Student: An arginine on a target loop stands out, ringed by binder side chains. It belongs to the tRNA-binding domain of methionine--tRNA ligase from Rhodopirellula baltica.

The target sequence is: DFMKVDLRVARVLSAEHVPEANKLLKLTLGLGGDETRQVFAGIKAAYDPEKLVGRLVVMVANLKPRKMRFGLSEGMVTAAGPGGEEVFVLGIDEGALPGQRVH

The starting 80-residue minibinder is: GEDLANLRWTPTYMEADPKDDDGPYISYEATTADGRRTFWINVSLETGKVRLFYKENGRARDQIKKSVAAAKAEVRRLLQ

Co-folded model of the target and the binder:
């Protein structure tokens, strides 16, 4: 049931490399106002973190926070493709706002 | 504030998860007596690197520390 997955528009507020990680970038995603989520995304091979800042992305916002070696993961960025250098973060048209639900 | 210097740190072995680019580690967890604050200290079994995690005002925070002792000292400072 699509309604069980909470997909939200989010803005990349920051993006940075994770020391010792081979695949991960650490992102802070804004959902509007002061609401943020920290996520780890396996997109390092395909994306320069400096070029991600300011983009709108689509995130899974209703995952239970998960403890990882590198920190707390509070969601997931949606992407397509087989991985590695061929990973494509889902975007959304200009005009969408952080926090809006995908439905 | 409260004397929180005697936090009980509970270790858990965490297996590697290659999907998450995540090697094996020991995670030490402590929660304050009032239940309001939880802290984690992860020690990589591959490298020995120590990371302290917690939430503060709704935001995830993390710091690399020189040792588990240094991480515990930082938690005591944060709880003052």
């Amino acid at each position: 049931d699509f309604m069980k997955v909470d997909l939200r528009v989010a803005r990349v507020l920051s993006a940075e490399h994770v020391p010792e990680a081979n695949k991960l970038l650490k992102l802070t995603l804004g959902l509007g106002g002061d609401e943020t989520r920290q996520v780890f995304a396996g997109i390092k091979a395909a994306y320069d973190p400096e070029k991600l800042v300011g983009r709108l992305v689509v995130m899974v916002a209703n995952l239970k926070p998960r403890k990882m070696r590198f920190g707390l993961s509070e969601g997931m960025v949606t992407a397509a493709g087989p991985g590695g250098e061929e990973v494509f973060v889902l975007g959304i048209d200009e005009g969408a706002l952080p926090g809006q639900r995908v439905h | 504030g409260e004397d929180l210097a005697n936090l009980r740190w509970t270790p858990t072995y965490m297996e590697a998860d290659p999907k998450d680019d995540d090697g094996p580690y020991i995670s030490y967890e402590a929660t304050t007596a009032d239940g309001r604050r939880t802290f984690w200290i992860n020690v990589s079994l591959e490298t020995g690197k120590v990371r302290l995690f917690y939430k503060e005002n709704g935001r995830a925070r993390d710091q690399i520390k020189k040792s588990v002792a240094a991480a515990k000292a930082e938690v005591r400072r944060l709880l003052q």

Tutor: That is Arg69, in an exposed stretch of the target from Arg66 to Leu72, which the binder meets with several strands and an acidic loop. All the structures and binding effects we discuss come from computational prediction, with nothing measured in a laboratory.

Student: The first step changes the binder's tryptophan 40 to tyrosine and alanine 60 to lysine. What happens?

Tutor: Predicted affinity decreases sharply. Trp40, on strand 3, rests against target Lys67 and Leu72, and Ala60 against target Gln38. The variant has no reliable placement, so either the smaller ring or the long, charged lysine could be responsible.

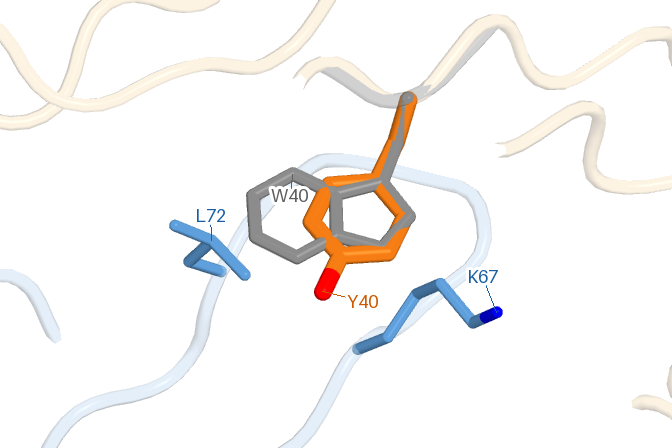
Tryptophan 40 to tyrosine is overlaid on the earlier pose, with the old side chain gray, the new one orange, and target Lys67 and Leu72 blue. These views use one predicted model apiece and draw its polar contacts as dashes; the text follows the consensus of the predictions, so the two can differ.

Student: What about aspartate 62 to glutamine?

Tutor: It ranks lower than the start. Asp62, on strand 5, forms a salt bridge with target Lys26. Glutamine is longer and neutral, and the docking becomes uncertain, which suggests that the charge pair matters.

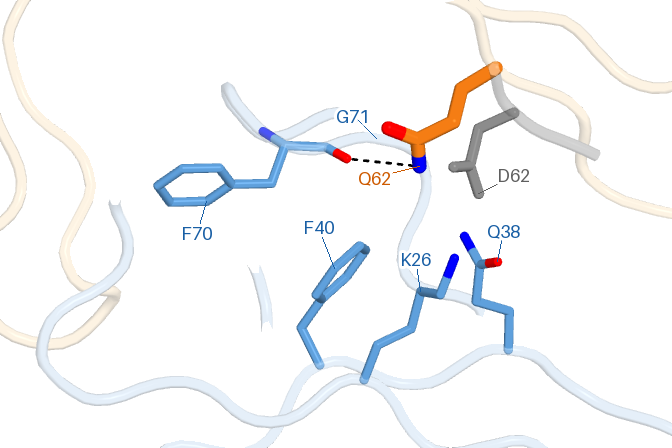
Aspartate 62 to glutamine is shown near target Lys26, Gln38 and Gly71.

Student: And serine 27 to tyrosine with aspartate 62 to alanine?

Tutor: That is expected to hurt badly. Ser27, on strand 2, hydrogen-bonds to target Lys67, where tyrosine may be too bulky, and alanine cannot pair with target Lys26. No dependable complex emerges to separate these effects.

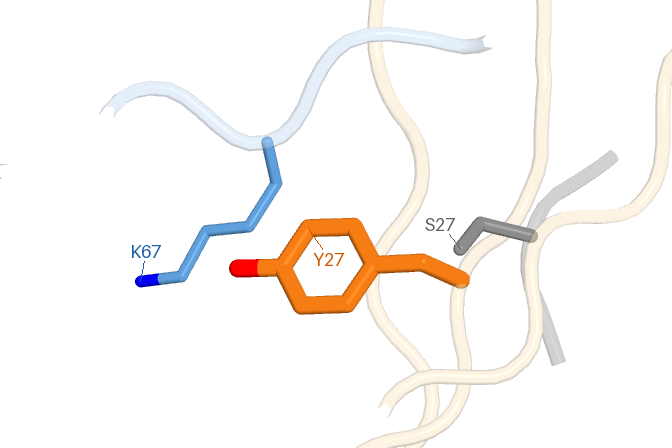
Serine 27 to tyrosine appears beside target Lys67.

Student: Suppose we change asparagine 42 to tyrosine and lysine 49 to serine.

Tutor: The variant is predicted to bind more weakly. Asn42, on strand 3, hydrogen-bonds to the target backbone at Met68 and Arg69, while Lys49, on strand 4, pairs with target Glu20. The new contacts are unresolved, but a large ring probably cannot copy those hydrogen bonds, and serine has no charge.

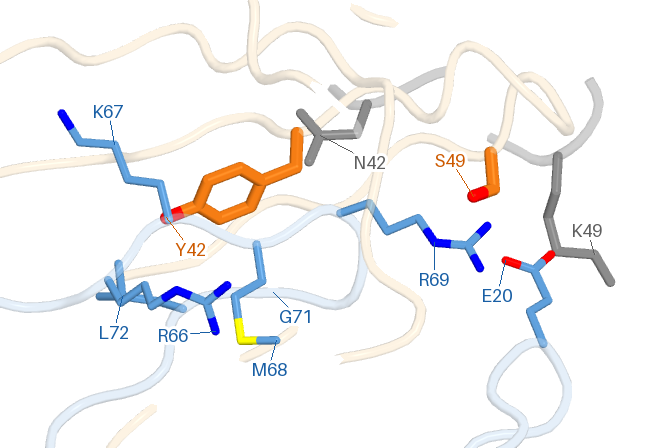
Asparagine 42 to tyrosine and lysine 49 to serine are drawn with target Glu20, Met68 and Arg69.

Student: How do tryptophan 40 to glutamate and threonine 47 to tyrosine fare?

Tutor: They rank far lower, with no convincing binding mode. The binder's loop residue Thr47 only grazes target Glu20. Glutamate might seem a good partner for target Lys67, but it lacks tryptophan's broad surface for packing there and on Leu72. That is a plausible cause, although this step does not isolate it.

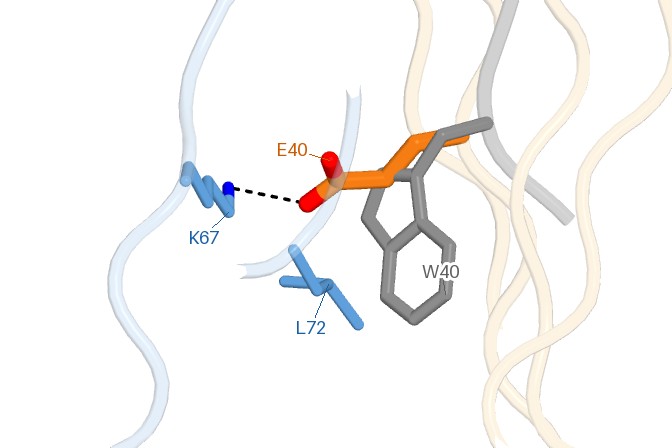
Tryptophan 40 to glutamate is shown with target Lys67 and Leu72.

Student: What of serine 27 to tryptophan plus serine 44 to tyrosine?

Tutor: The pair is predicted to be strongly deleterious. These small serines hydrogen-bond to target Lys67 and Arg69, respectively. Large aromatics may crowd that stretch, though the variant's position is too uncertain to show a clash.

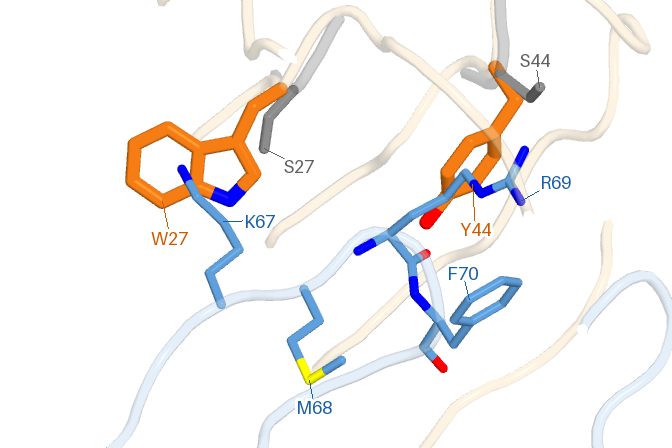
Serine 27 to tryptophan and serine 44 to tyrosine are laid onto the earlier pose near target Lys67 and Arg69.

Student: And proline 18 to arginine with aspartate 62 to phenylalanine?

Tutor: Predicted affinity falls steeply, and no trustworthy pose remains. The backbone of Pro18, in the binder's acidic loop, hydrogen-bonds to target Lys23. Arginine may loosen that loop or repel the lysine, while phenylalanine removes the charge facing target Lys26.

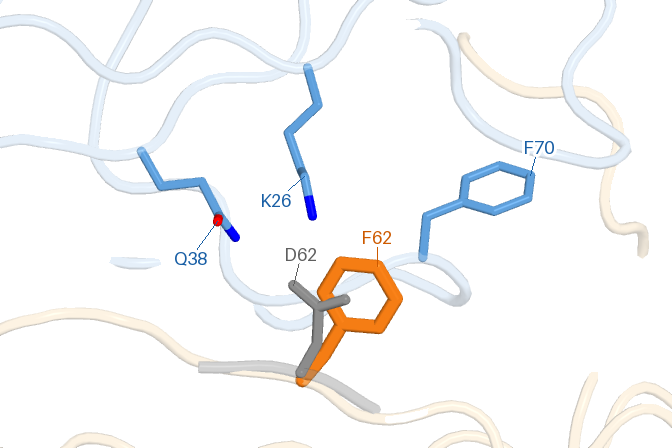
Aspartate 62 to phenylalanine is overlaid on the earlier pose beside target Lys26, Gln38 and Phe70.

Student: Still from the start, what do glycine 23 to aspartate and phenylalanine 53 to valine do?

Tutor: Predicted affinity increases, and this variant becomes the incumbent. Gly23 hardly reaches target Arg69 from its loop, whereas aspartate lies against it and forms a salt bridge. On strand 4, Phe53 touches target Gly71, while valine contacts Leu72 as well, perhaps because a smaller side chain lets the sheet settle closer. Binder Tyr25 gains a hydrogen bond to the Arg69 backbone, while binder Ser44 and Glu46 lose their bonds to that arginine. Neither substitution can take sole credit.

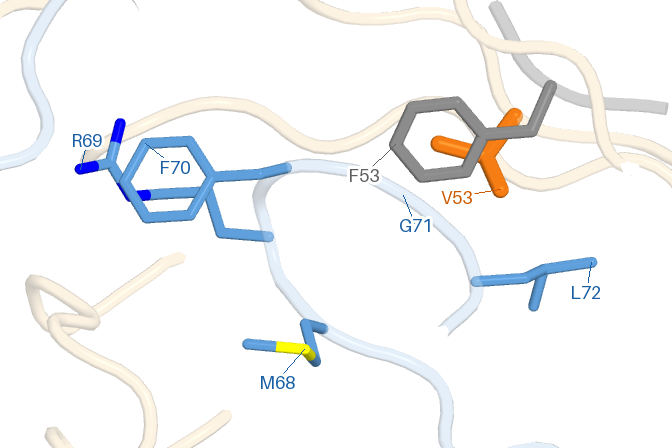
Phenylalanine 53 to valine appears with target Phe70, Gly71 and Leu72.

Student: On that incumbent, what about asparagine 42 to glutamate?

Tutor: It ranks much lower, without a clear docking. Asn42 now packs against target Arg69 besides bonding to the backbone there and at Met68. Glutamate is longer and its side chain cannot donate a hydrogen bond, so it probably fits that backbone poorly.

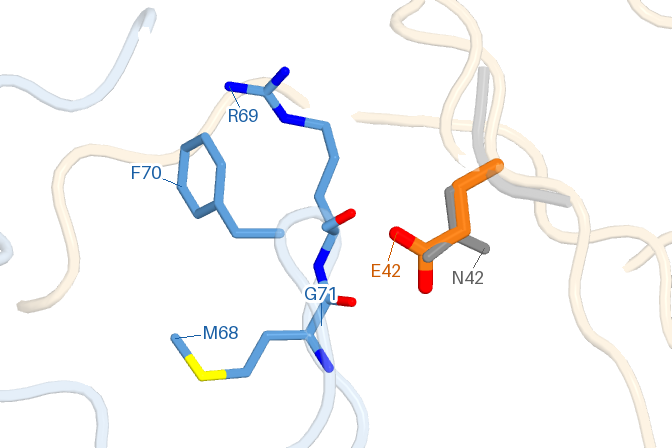
Asparagine 42 to glutamate is superimposed on the earlier pose near target Met68 and Arg69.

Student: And tyrosine 25 to tryptophan with asparagine 42 to glutamine?

Tutor: Together they are expected to hurt greatly. Tyr25, on strand 2, and Asn42 both hydrogen-bond to the backbone of target Arg69. Tryptophan lacks the hydroxyl, and glutamine holds its amide farther out. The variant cannot be placed reliably, which hints that exact reach matters.

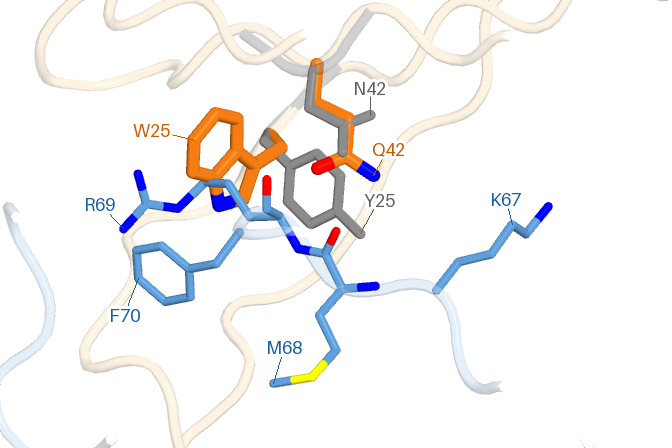
Tyrosine 25 to tryptophan and asparagine 42 to glutamine are overlaid on the earlier pose by target Met68 and Arg69.

Student: What follows from aspartate 23 to glutamine and arginine 51 to leucine?

Tutor: This step is predicted to be roughly neutral, so the incumbent stays. Gln23 trades the salt bridge with target Arg69 for a hydrogen bond. On strand 4, Leu51 keeps the packing on target Phe70 and gives up bonds to Glu20 and the Pro19 backbone, but it also removes a positive charge near Arg69. With other contacts shifting too, gains and losses may cancel.

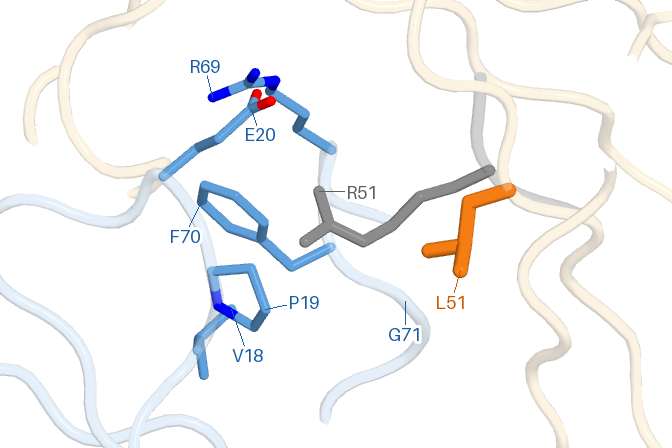
Arginine 51 to leucine is shown among target Pro19, Glu20, Arg69 and Phe70.

Student: How about aspartate 22 to alanine?

Tutor: The variant is predicted to bind more tightly and becomes the incumbent. Asp22 pairs with target Arg69 in the starting design but has no lasting contact by this stage, and alanine only brushes that arginine. Binder Arg51 gains a hydrogen bond to the target's Phe70 backbone, and binder Asp62 now touches target Gly71. Removing an unpaired charge may ease repulsion within the acidic loop.

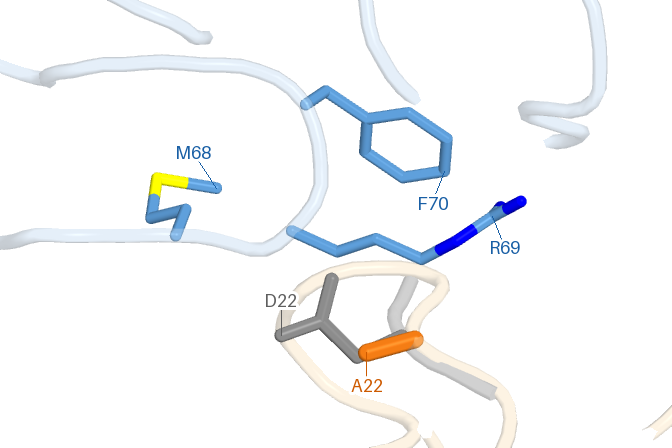
Aspartate 22 to alanine is drawn near target Met68, Arg69 and Phe70.

Student: Keeping Ala22, what about aspartate 23 to glycine and lysine 49 to asparagine?

Tutor: That ranks higher, and both substitutions carry forward. Gly23 surrenders the salt bridge with target Arg69, but binder Ala22 now packs against that arginine. Lys49 by now merely touches target Glu20, whereas asparagine adds a hydrogen bond. Either a more flexible loop or the shorter polar side chain could explain the gain.

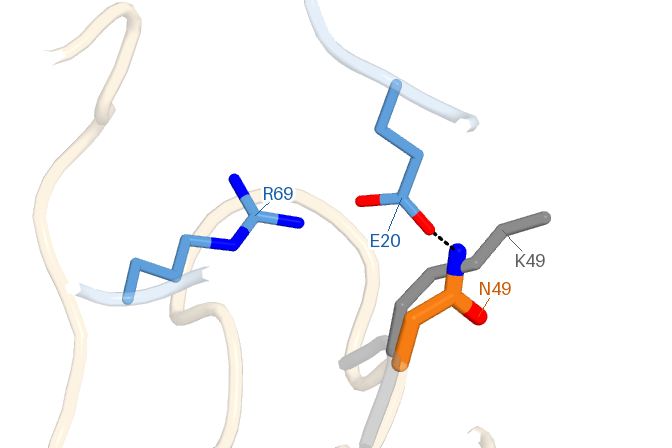
Lysine 49 to asparagine appears with target Glu20 and Arg69.

Student: And arginine 51 to tyrosine with aspartate 62 to alanine?

Tutor: Predicted affinity decreases greatly, leaving the pose in doubt. Arg51 bonds to the target's Pro19 backbone and lies on Phe70, while Asp62 engages target Lys26, Gln38 and Gly71. Every variant lacking Asp62 ranks lower, so its loss is suspect, though tyrosine may contribute.

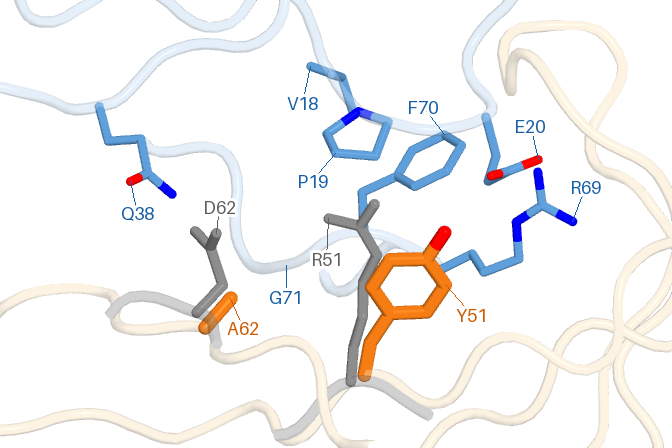
Arginine 51 to tyrosine and aspartate 62 to alanine are shown with target Pro19, Gln38 and Phe70.

Student: What does tyrosine 54 to threonine do?

Tutor: It is predicted to be highly deleterious. Tyr54, on strand 4, scarcely meets target Leu72, and threonine makes no stable contact, so direct contacts do not explain this. Elsewhere, binder Ala22, Val53 and Lys55 lose contacts with target Arg69, Leu72 and Glu74, respectively. The tyrosine may support the binder's own fold.

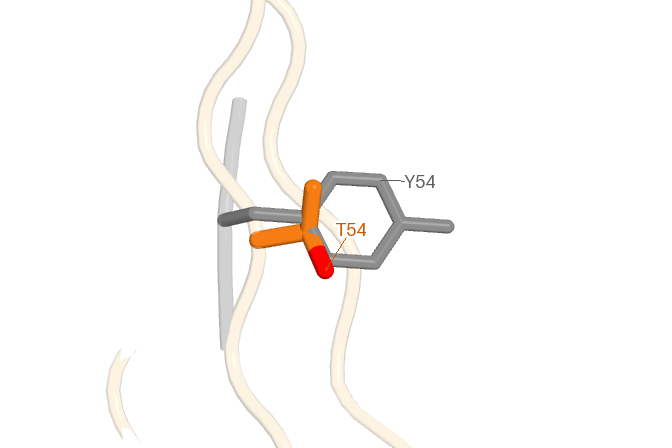
Tyrosine 54 to threonine is shown with no target residue near enough to draw.

Student: What about asparagine 42 to aspartate?

Tutor: It is predicted to bind far more weakly, with no settled pose. Aspartate matches asparagine in size but puts a charged acceptor where the amide meets the target backbone at Met68 and Arg69. That suggests this position needs a neutral hydrogen-bond donor as well as a short reach.

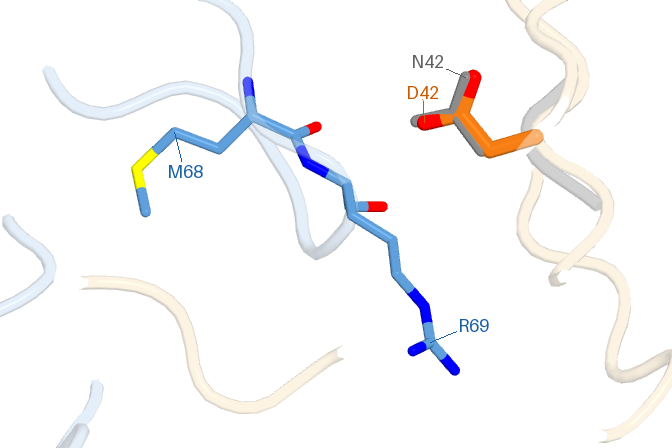
Asparagine 42 to aspartate is laid onto the earlier pose beside target Met68 and Arg69.

Student: And tyrosine 25 to valine with tyrosine 54 to leucine?

Tutor: They rank far below the incumbent, and the complex is poorly defined. Valine cannot reproduce Tyr25's side-chain reach toward target Arg69 and its backbone. Tyr54 only skims target Leu72, but leucine may weaken the support it seems to give the fold.

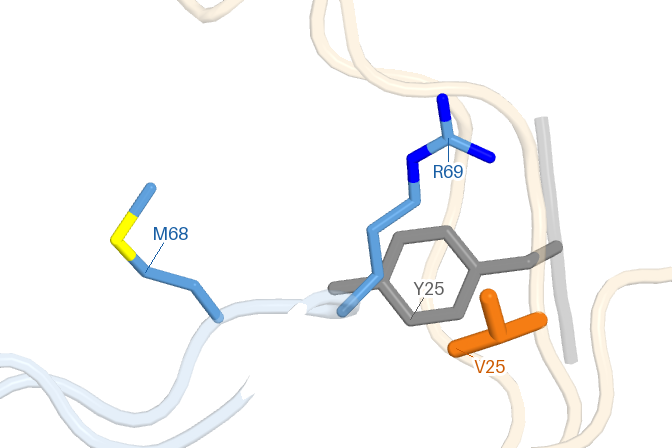
Tyrosine 25 to valine appears beside target Met68 and Arg69.

Student: Which design ranks highest overall?

Tutor: The one carrying aspartate 22 to alanine, lysine 49 to asparagine and phenylalanine 53 to valine, with glycine back at position 23. It ranks far above the start, and its interface is predicted with confidence.

Its sequence is: GEDLANLRWTPTYMEADPKDDAGPYISYEATTADGRRTFWINVSLETGNVRLVYKENGRARDQIKKSVAAAKAEVRRLLQ

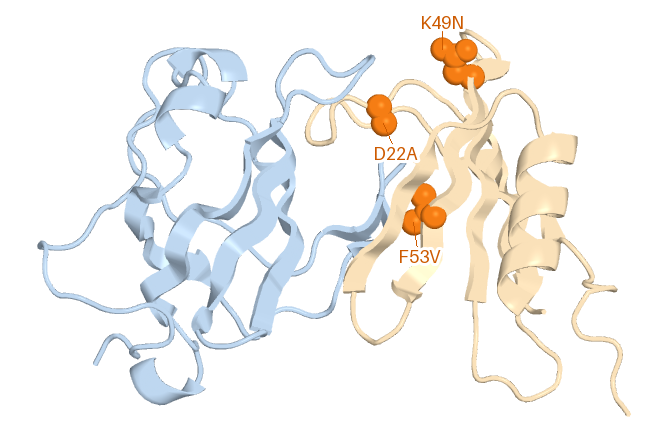
The final complex shows the target in pale blue and the binder in pale orange, with side chains that differ from the start as orange spheres.

Student: So what does this target want from a binder?

Tutor: The predictions favor precise hydrogen bonds to the target backbone around Arg69, supplied by the binder's Asn42 amide and by Tyr25. Nearby, they favor broad Trp40 against target Lys67 and compact Val53 against target Gly71 and Leu72. Around this center, acidic Asp62 pairs with target Lys26, and polar Asn49 with target Glu20. In the binder's loop, Asp20 meets target Arg66 and Asp21 holds the target backbone from Asn22 to Leu24, though neither aspartate is varied here. Small, neutral alanine is preferred at position 22.

The predictions disfavor replacing binder Asn42 or Asp62, even with similar side chains, or losing Tyr54 despite its marginal contact. Bulk at positions 27 and 44 and replacements of Tyr25 or Trp40 also look risky, although that evidence comes from paired substitutions. Target Arg69 may invite an acidic partner, but the top-ranked design holds it through packing and backbone hydrogen bonds.